# Editing a nanobody against PqqD

The target is coenzyme PQQ synthesis protein D (PqqD) from Clostridium collagenovorans.

Target sequence: MIQDVIWETKGLIKKIEVINMEIKLNKNIVYRYESKLFGGKTFIFNINDQKILLSDILAFDILRLIENEARSVEEIICTMNEKYKRDISDKIRVFISKMCSNQILIQN

Starting nanobody, numbered sequentially along the chain: QVQLVESGGGLVQPGGRLRLSCAASGFTSSIYLMQWYRQSPGTERELVAAILSSDGATDYGDSVKGRFTISRDNAKTTVYLEMNSLKPEDTATYYCSARTARADYWGRGTQVTVSS

Predicted starting complex, target first:
């Protein structure tokens, strides 16, 4: 009961922080898009730990959008929805969450 | 010192077979992608085959699908290109390439000539 309330409150606070959070590319991240291989893949590298993540063209577009300037999650979503001419907001939120968990993207 | 050394090129008749090797050494950054490219006189370099270091997934240029096979040894320091059913249009210098987070590396190339 009390533990459940604490858990729910933590989750809500985390959601609010993600929505309002400005996101930037971590300094030690390199990314490359291989358009002619495997149907198109984005390779994302953390130079510090040698980890490599694979993603798609949406990843490349988002990373390029923010590589020189931090942007809010809402701004990223609006820009990508306009570029792709459809609502891909949930896919973008999942991507941002995954990239933050892997220290590819960080809070500004 | 980073090196990519190709070998196995030569002269072969149409319909013949060749196996190219590329030995990688001296890399301090992880190689994520090994590739074979080729270039004929008067043309641009074209992708032949690629292999991912992570899971060994492969991809091929349209002109060689079903005839060529890229593979690697267990140590992942050598990649191979098995070339079957060779055609005169496969005549080219074949280059090994390695991609890391920091840079692309190229070998000197090995000549493959398919002629009757």
């Amino acid at each position: 009961m009390i533990q459940d309330v604490i858990w729910e409150t933590k989750g809500l606070i985390k959601k609010i922080e993600v929505i309002n959070m400005e996101i930037k590319l971590n300094k030690n991240i390199v990314y490359r898009y291989e358009s002619k291989l495997f149907g198109g893949k984005t390779f994302i590298f953390n130079i510090n730990d040698q980890k490599i993540l694979l993603s798609d063209i949406l990843a490349f577009d988002i990373l390029r959008l923010i590589e020189n300037e931090a942007r809010s999650v809402e701004e990223i979503i609006c820009t990508m929805n306009e570029k792709y001419k459809r609502d891909i907001s949930d896919k973008i939120r999942v991507f941002i969450s995954k990239m933050c968990s892997n220290q590819i993207l960080i809070q500004n | 010192q980073v090196q990519l050394v190709e070998s196995g090129g030569g002269l072969v008749q149409p319909g013949g077979r060749l196996r190219l090797s590329c030995a990688a050494s001296g890399f301090t950054s992880s190689i994520y992608l090994m590739q074979w490219y080729r270039q004929s006189p008067g043309t641009e370099r074209e992708l032949v085959a690629a292999i991912l270091s992570s899971d060994g997934a492969t991809d091929y240029g349209d002109s060689v699908k079903g005839r060529f096979t890229i593979s690697r040894d267990n140590a992942k320091t050598t990649v191979y290109l098995e070339m079957n059913s060779l055609k005169p249009e496969d005549t080219a210098t074949y280059y090994c390439s390695a991609r890391t987070a920091r840079a692309d590396y190229w070998g000197r190339g090995t000549q493959v000539t398919v002629s009757s």

All structures and binding outcomes here are computational estimates, and none has been measured.

1. For S30→D, L52→Y and R102→G together, the prediction is much weaker binding than the starting design. In that design, binder S30 in CDR1 hydrogen-bonds to target Q50, binder L52 in CDR2 lies against target F38 and F43, and binder R102 in CDR3 only grazes target I47. The variant has no reliably modelled position on the target, so its contacts cannot be read. Added charge, extra bulk or a more flexible loop could each be responsible. The starting design remains the incumbent, the best design so far.

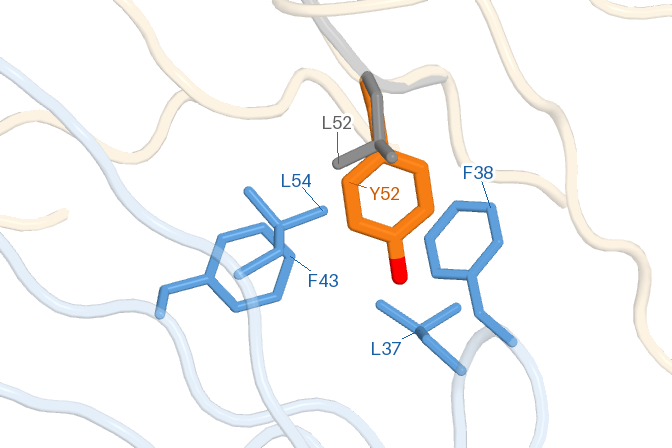
L52→Y laid onto the starting pose near target L37, F38, F43 and L54, with the old side chain gray, the new one orange and target residues blue. Each close-up shows one of several predicted models, with close polar atoms joined by dashes; the discussion ignores those that don't recur across predictions.

2. All told, the variant with R99→M and R102→M is predicted to bind more strongly. Binder R99 in CDR3 forms a salt bridge with target E34 but sits close to the like-charged target R32. Methionine gives up both the attraction and the repulsion, and packs against target R32, E34 and F45. Binder M102, like the arginine before it, hardly reaches target I47. Elsewhere, binder Y32 gains target Q50 and binder L52 gains target L54, while binder A50 loses target L37. The changed contacts point toward position 99, though neither edit is tested alone. This variant becomes the incumbent.

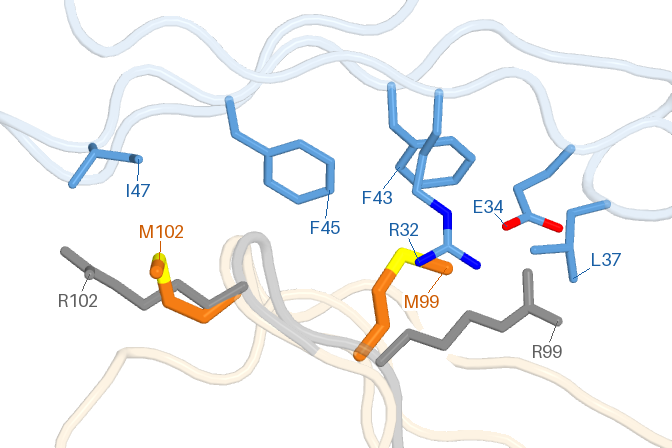
R99→M and R102→M with target R32, E34, F43, F45 and I47.

3. Relative to the incumbent, D59→L is expected to reduce binding sharply. Binder D59 in CDR2 rests against target F38 and hydrogen-bonds to its backbone. Leucine is similar in size but has no side-chain atom able to form that bond, and no dependable pose emerges. Since this edit stands alone, the aspartate evidently matters, probably as an anchor on the target loop. The edit is dropped.

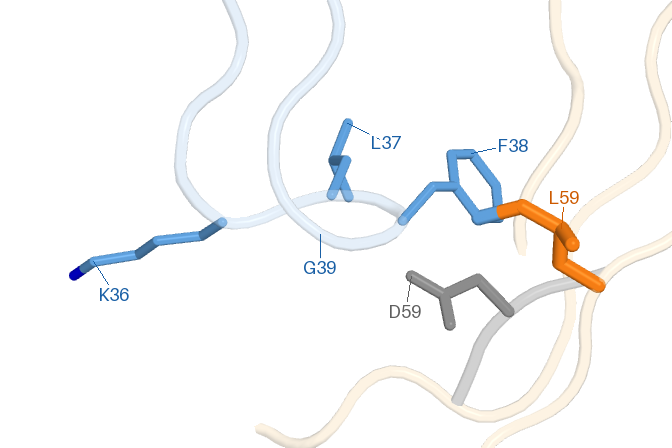
D59→L beside target K36, L37, F38 and G39.

4. Following S30→M and Y32→V, the complex is predicted to be about equally stable. Binder M30 loses the serine's hydrogen bond and only brushes target Q50. Binder Y32, also in CDR1, packs against target F45, Q50 and I52 and bonds to the Q50 backbone. Valine gives up Q50, keeps F45 and I52, and adds target F43. The new hydrophobic contact may offset the lost polar ones. The incumbent stays.

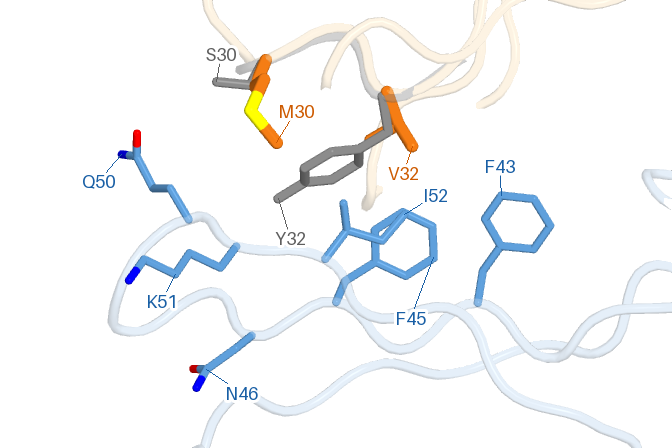
Y32→V and S30→M with target F43, F45, Q50 and I52.

5. With Y32→N and D59→Y, the prediction is a large loss of binding. Asparagine replaces the binder ring that covers target F45 and I52 with a small polar group, and tyrosine displaces the aspartate bonded to target F38. The variant cannot be placed with confidence. Editing position 59 alone is already costly in variant 3, so the share due to N32 is unknown. Neither edit is kept.

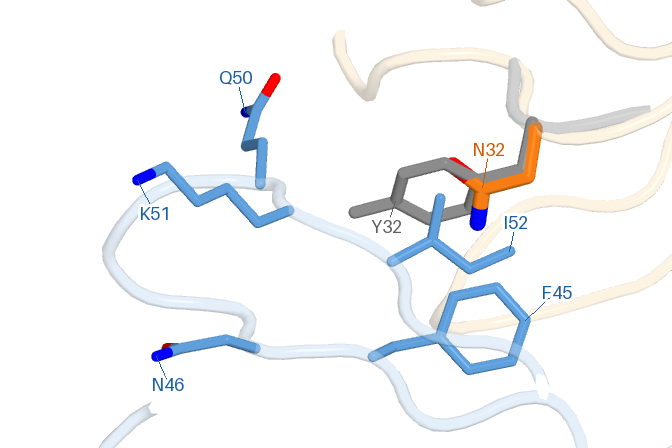
Y32→N laid onto the incumbent's pose near target F45, Q50 and I52.

6. Overall, the variant with L52→W and D59→E is predicted to bind far more weakly. Binder L52 fits against target F38 and L54, where tryptophan needs much more room. Glutamate keeps the charge of binder D59 but carries it one carbon farther out, which could misalign the bond to the target backbone. Without a trustworthy pose, both explanations remain conjecture, and the incumbent stands.

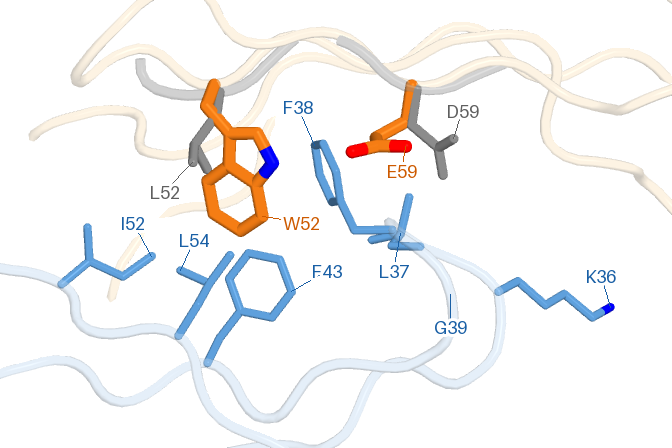
L52→W and D59→E laid onto the incumbent's pose near target L37, F38, F43 and L54.

7. The expected effect of D59→W, A101→M and D104→E is to reduce binding greatly. Besides removing the bond to target F38, these edits lengthen two CDR3 side chains. Binder A101 sits against target F45 and I47, and binder D104 forms a salt bridge with target R32 while lying near the like-charged target E34. No convincing pose is found. The loss of D59 could suffice, so little is learned about the other positions, and the variant is set aside.

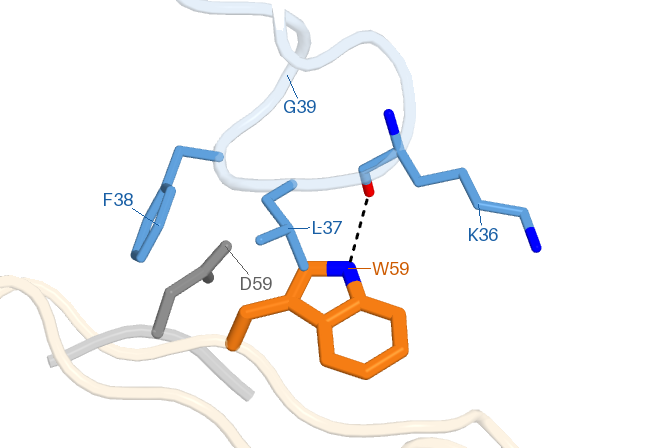
D59→W beside target K36, L37, F38 and G39.

8. Following M99→Q, the modelled complex is less stable. Binder M99 packs against target R32, E34 and F45, whereas glutamine loses F45 and only skims the other two. Binder Y32 gains a hydrogen bond to target R32 and contact with target F43, but stops packing on target Q50. Glutamine is uncharged and about as long as methionine, which suggests that avoiding positive charge is not enough and that nonpolar packing matters here. M99 is retained.

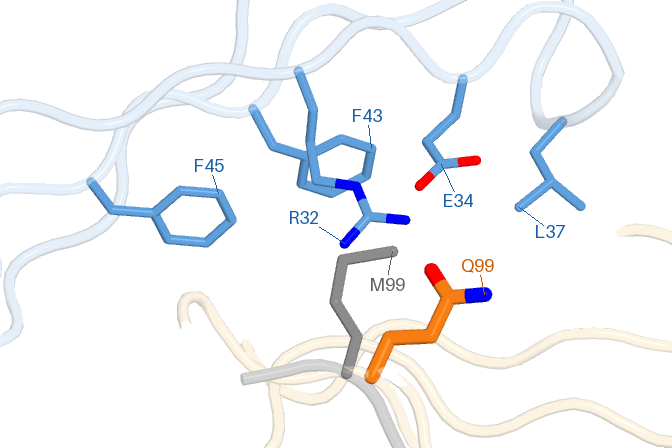
M99→Q with target R32, E34, F43 and F45.

9. For Y32→L, the predicted call is reduced binding. Leucine still contacts target F45 and I52, but loses both the packing against target Q50 and the bond to its backbone. Unlike the valine in variant 4, it does not pick up target F43. That may explain the difference, although the valine comes with a second edit. The tyrosine stays.

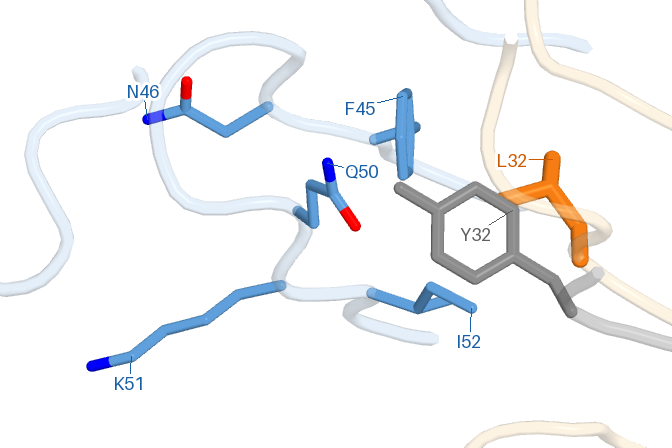
Y32→L with target F45, Q50, K51 and I52.

10. On balance, the variant with L33→V and D59→M is predicted to bind more weakly. Binder L33 in CDR1 lies against target L37 and F38, while the shorter valine meets target F43 instead. Binder M59 packs against target L37 and F38 without the backbone hydrogen bond. Binder A50 gains target F38, and binder M99 loses target F45. The loss is milder than with D59→L, perhaps because flexible methionine can still settle against the loop, but the two edits cannot be separated. Both are discarded.

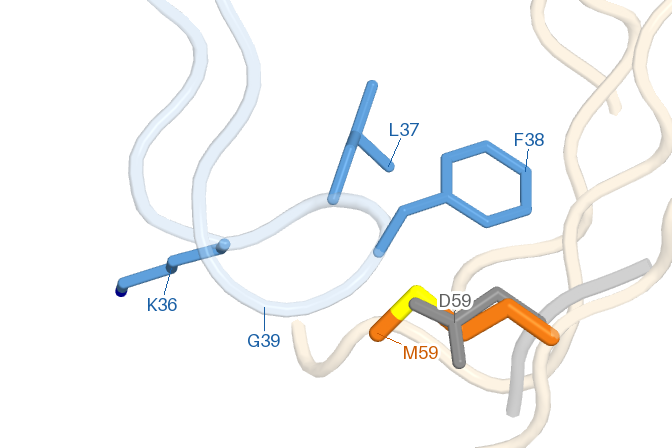
D59→M beside target K36, L37, F38 and G39.

11. Relative to the incumbent, S30→H, A57→L and T100→A are expected to improve binding greatly. Binder H30 exchanges the serine's hydrogen bond for packing against target Q50. In CDR2, binder A57 scarcely reaches target F38, whereas leucine packs against the ring. Position 100 in CDR3 stays marginal to target F45. In addition, binder Y32 gains target K51 and binder M102 gains target V30. Fuller hydrophobic cover of F38 is a plausible contributor, but no edit can be credited alone. All three enter the new incumbent.

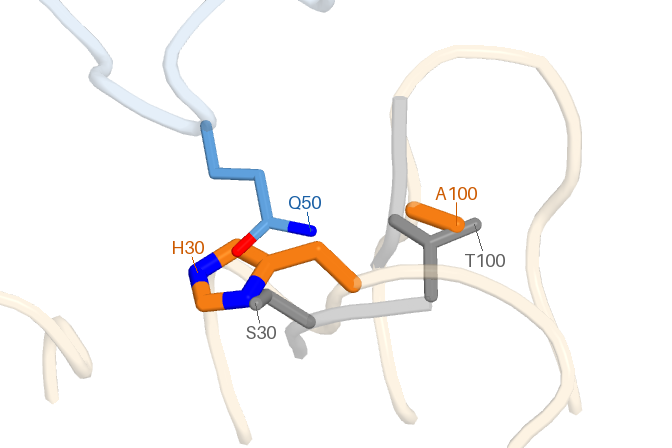
S30→H and T100→A, with target Q50 drawn.

12. Following H30→K, the complex is predicted to be about as stable as before. Binder K30 packs against target Q50 just as histidine does. This contact appears to need neither a ring nor a particular charge, and H30 is kept.

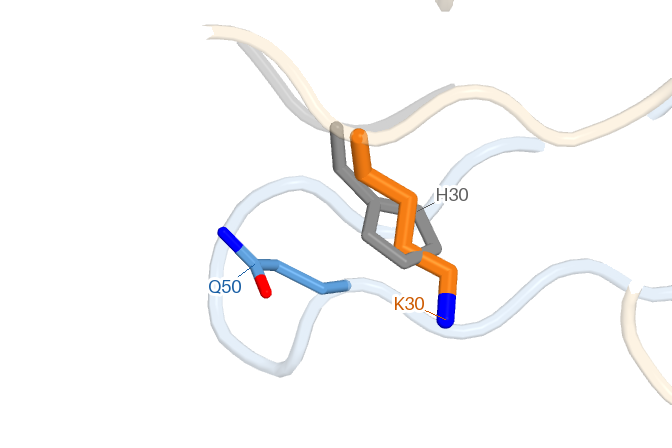
H30→K beside target Q50.

13. For Y32→N, L57→F and D104→Y, the prediction is much weaker binding. Of the tyrosine's target partners, F45, Q50, K51 and I52, binder N32 keeps only I52. Binder F57 still packs against target F38. Binder Y104 trades the salt bridge with target R32 for a hydrogen bond and packing with target E34.

The surrounding contacts also shift. Binder H30 loses target Q50, binder M99 loses target R32, and binder L33 moves from target L37 to F43. Binder M102 gains target Y31 and a backbone bond to target R32. The lost aromatic packing and salt bridge are likely causes, in unknown proportion. The incumbent is unchanged.

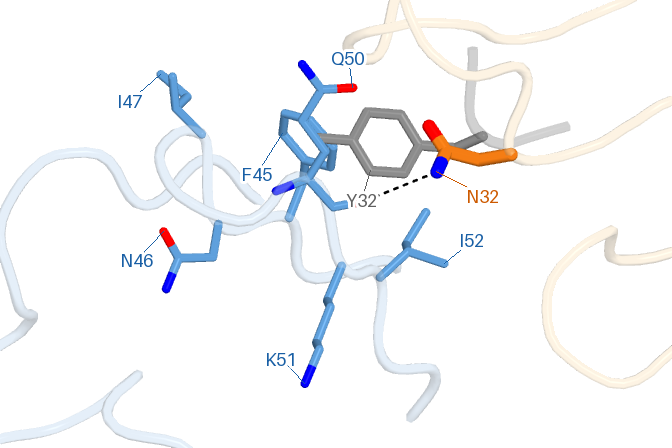
Y32→N with target F45, Q50, K51 and I52.

14. All told, the variant with H30→T and D59→Y is predicted to bind far more weakly. Binder T30 hydrogen-bonds to target Q50, as the original serine does. Binder Y59 packs against target F38 but makes no bond to its backbone. Position 30 accepts other substitutions, while every variant lacking D59 falls behind, so the tyrosine is the likelier cause. Neither edit is carried forward.

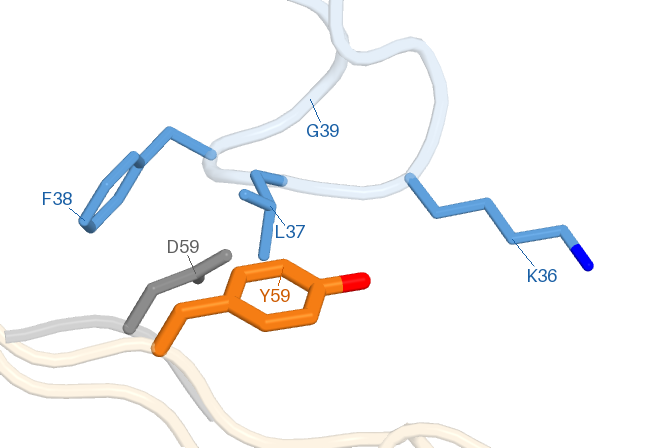
D59→Y beside target K36, L37, F38 and G39.

15. What Y32→W does to predicted binding is reduce it severely. Binder W32 keeps target F45 and I52 but loses target Q50 and K51. Binder M99 also loses target F43, and binder M102 loses target V30. The larger ring may disturb the seating of neighboring CDR3, so aromatic character alone does not seem sufficient. Y32 is retained.

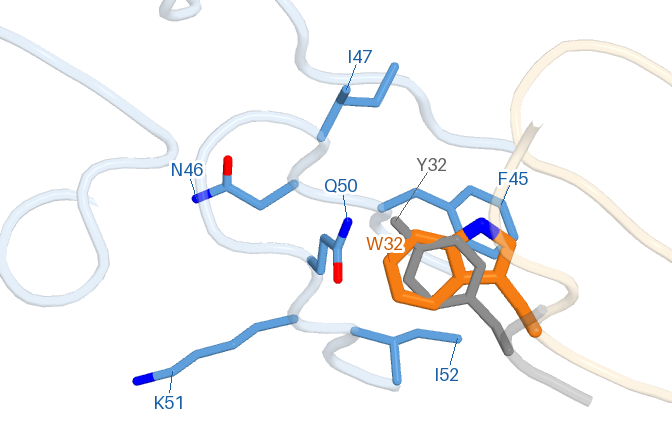
Y32→W with target F45, Q50, K51 and I52.

16. Following S54→Q, the modelled complex is more stable. Binder S54 in CDR2 is barely within reach of target I52. The longer glutamine packs against that residue and hydrogen-bonds to its backbone. I52 lies in a strand, and the amide plausibly satisfies an exposed backbone group there. The edit is kept.

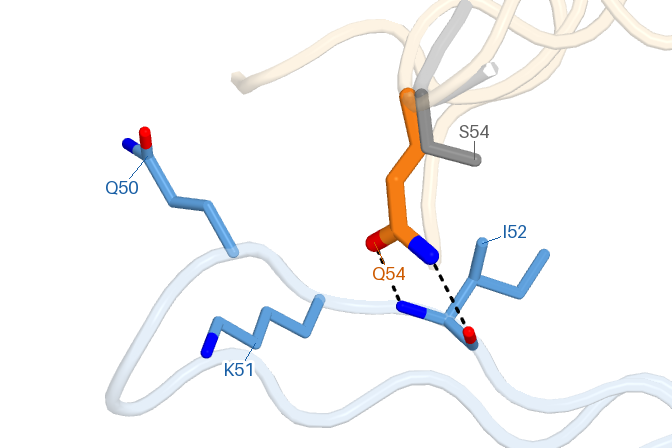
S54→Q with target Q50, K51 and I52.

Variant 16 is the best design overall. It carries S30→H, S54→Q, A57→L, R99→M, T100→A and R102→M, has a confidently modelled interface, and is predicted to bind far more strongly than the starting design.

Final sequence: QVQLVESGGGLVQPGGRLRLSCAASGFTSHIYLMQWYRQSPGTERELVAAILSQDGLTDYGDSVKGRFTISRDNAKTTVYLEMNSLKPEDTATYYCSAMAAMADYWGRGTQVTVSS

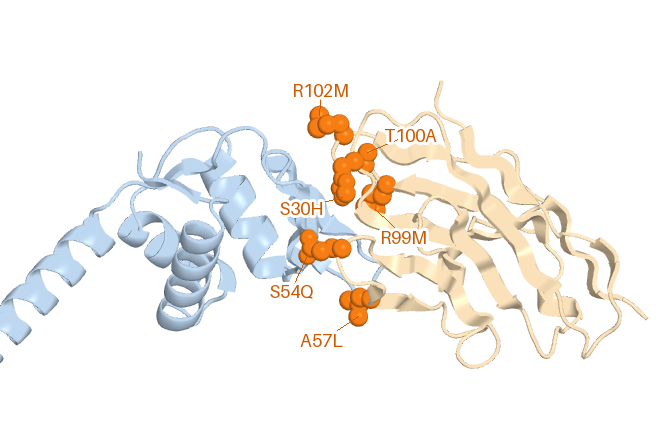
The final complex, with the target pale blue, the binder pale orange and the side chains that differ from the start as orange spheres.

The predictions favor a binder that combines hydrophobic packing with well-placed backbone hydrogen bonds. At the target loop bearing L37 and F38, they favor leucines at binder positions 33, 47, 52 and 57 around an aspartate at 59 that bonds to the F38 backbone. Along the target strands, they favor tyrosine at binder 32 over F45 and Q50 to I52, glutamine at 54 reaching the I52 backbone, and methionine at 99 across R32, E34, F43 and F45. Binder A101 and M102 cover target V30, and binder D104 pairs with target R32, although these choices are not tested singly. Binder position 30 is more permissive, with histidine and lysine serving about equally.

The predictions argue most consistently against replacing binder D59, since added packing never makes up for its loss. They also disfavor tryptophan, leucine and probably asparagine at 32, and glutamine and probably arginine at 99. Large aromatics at 52 are suspect, but appear only alongside other edits.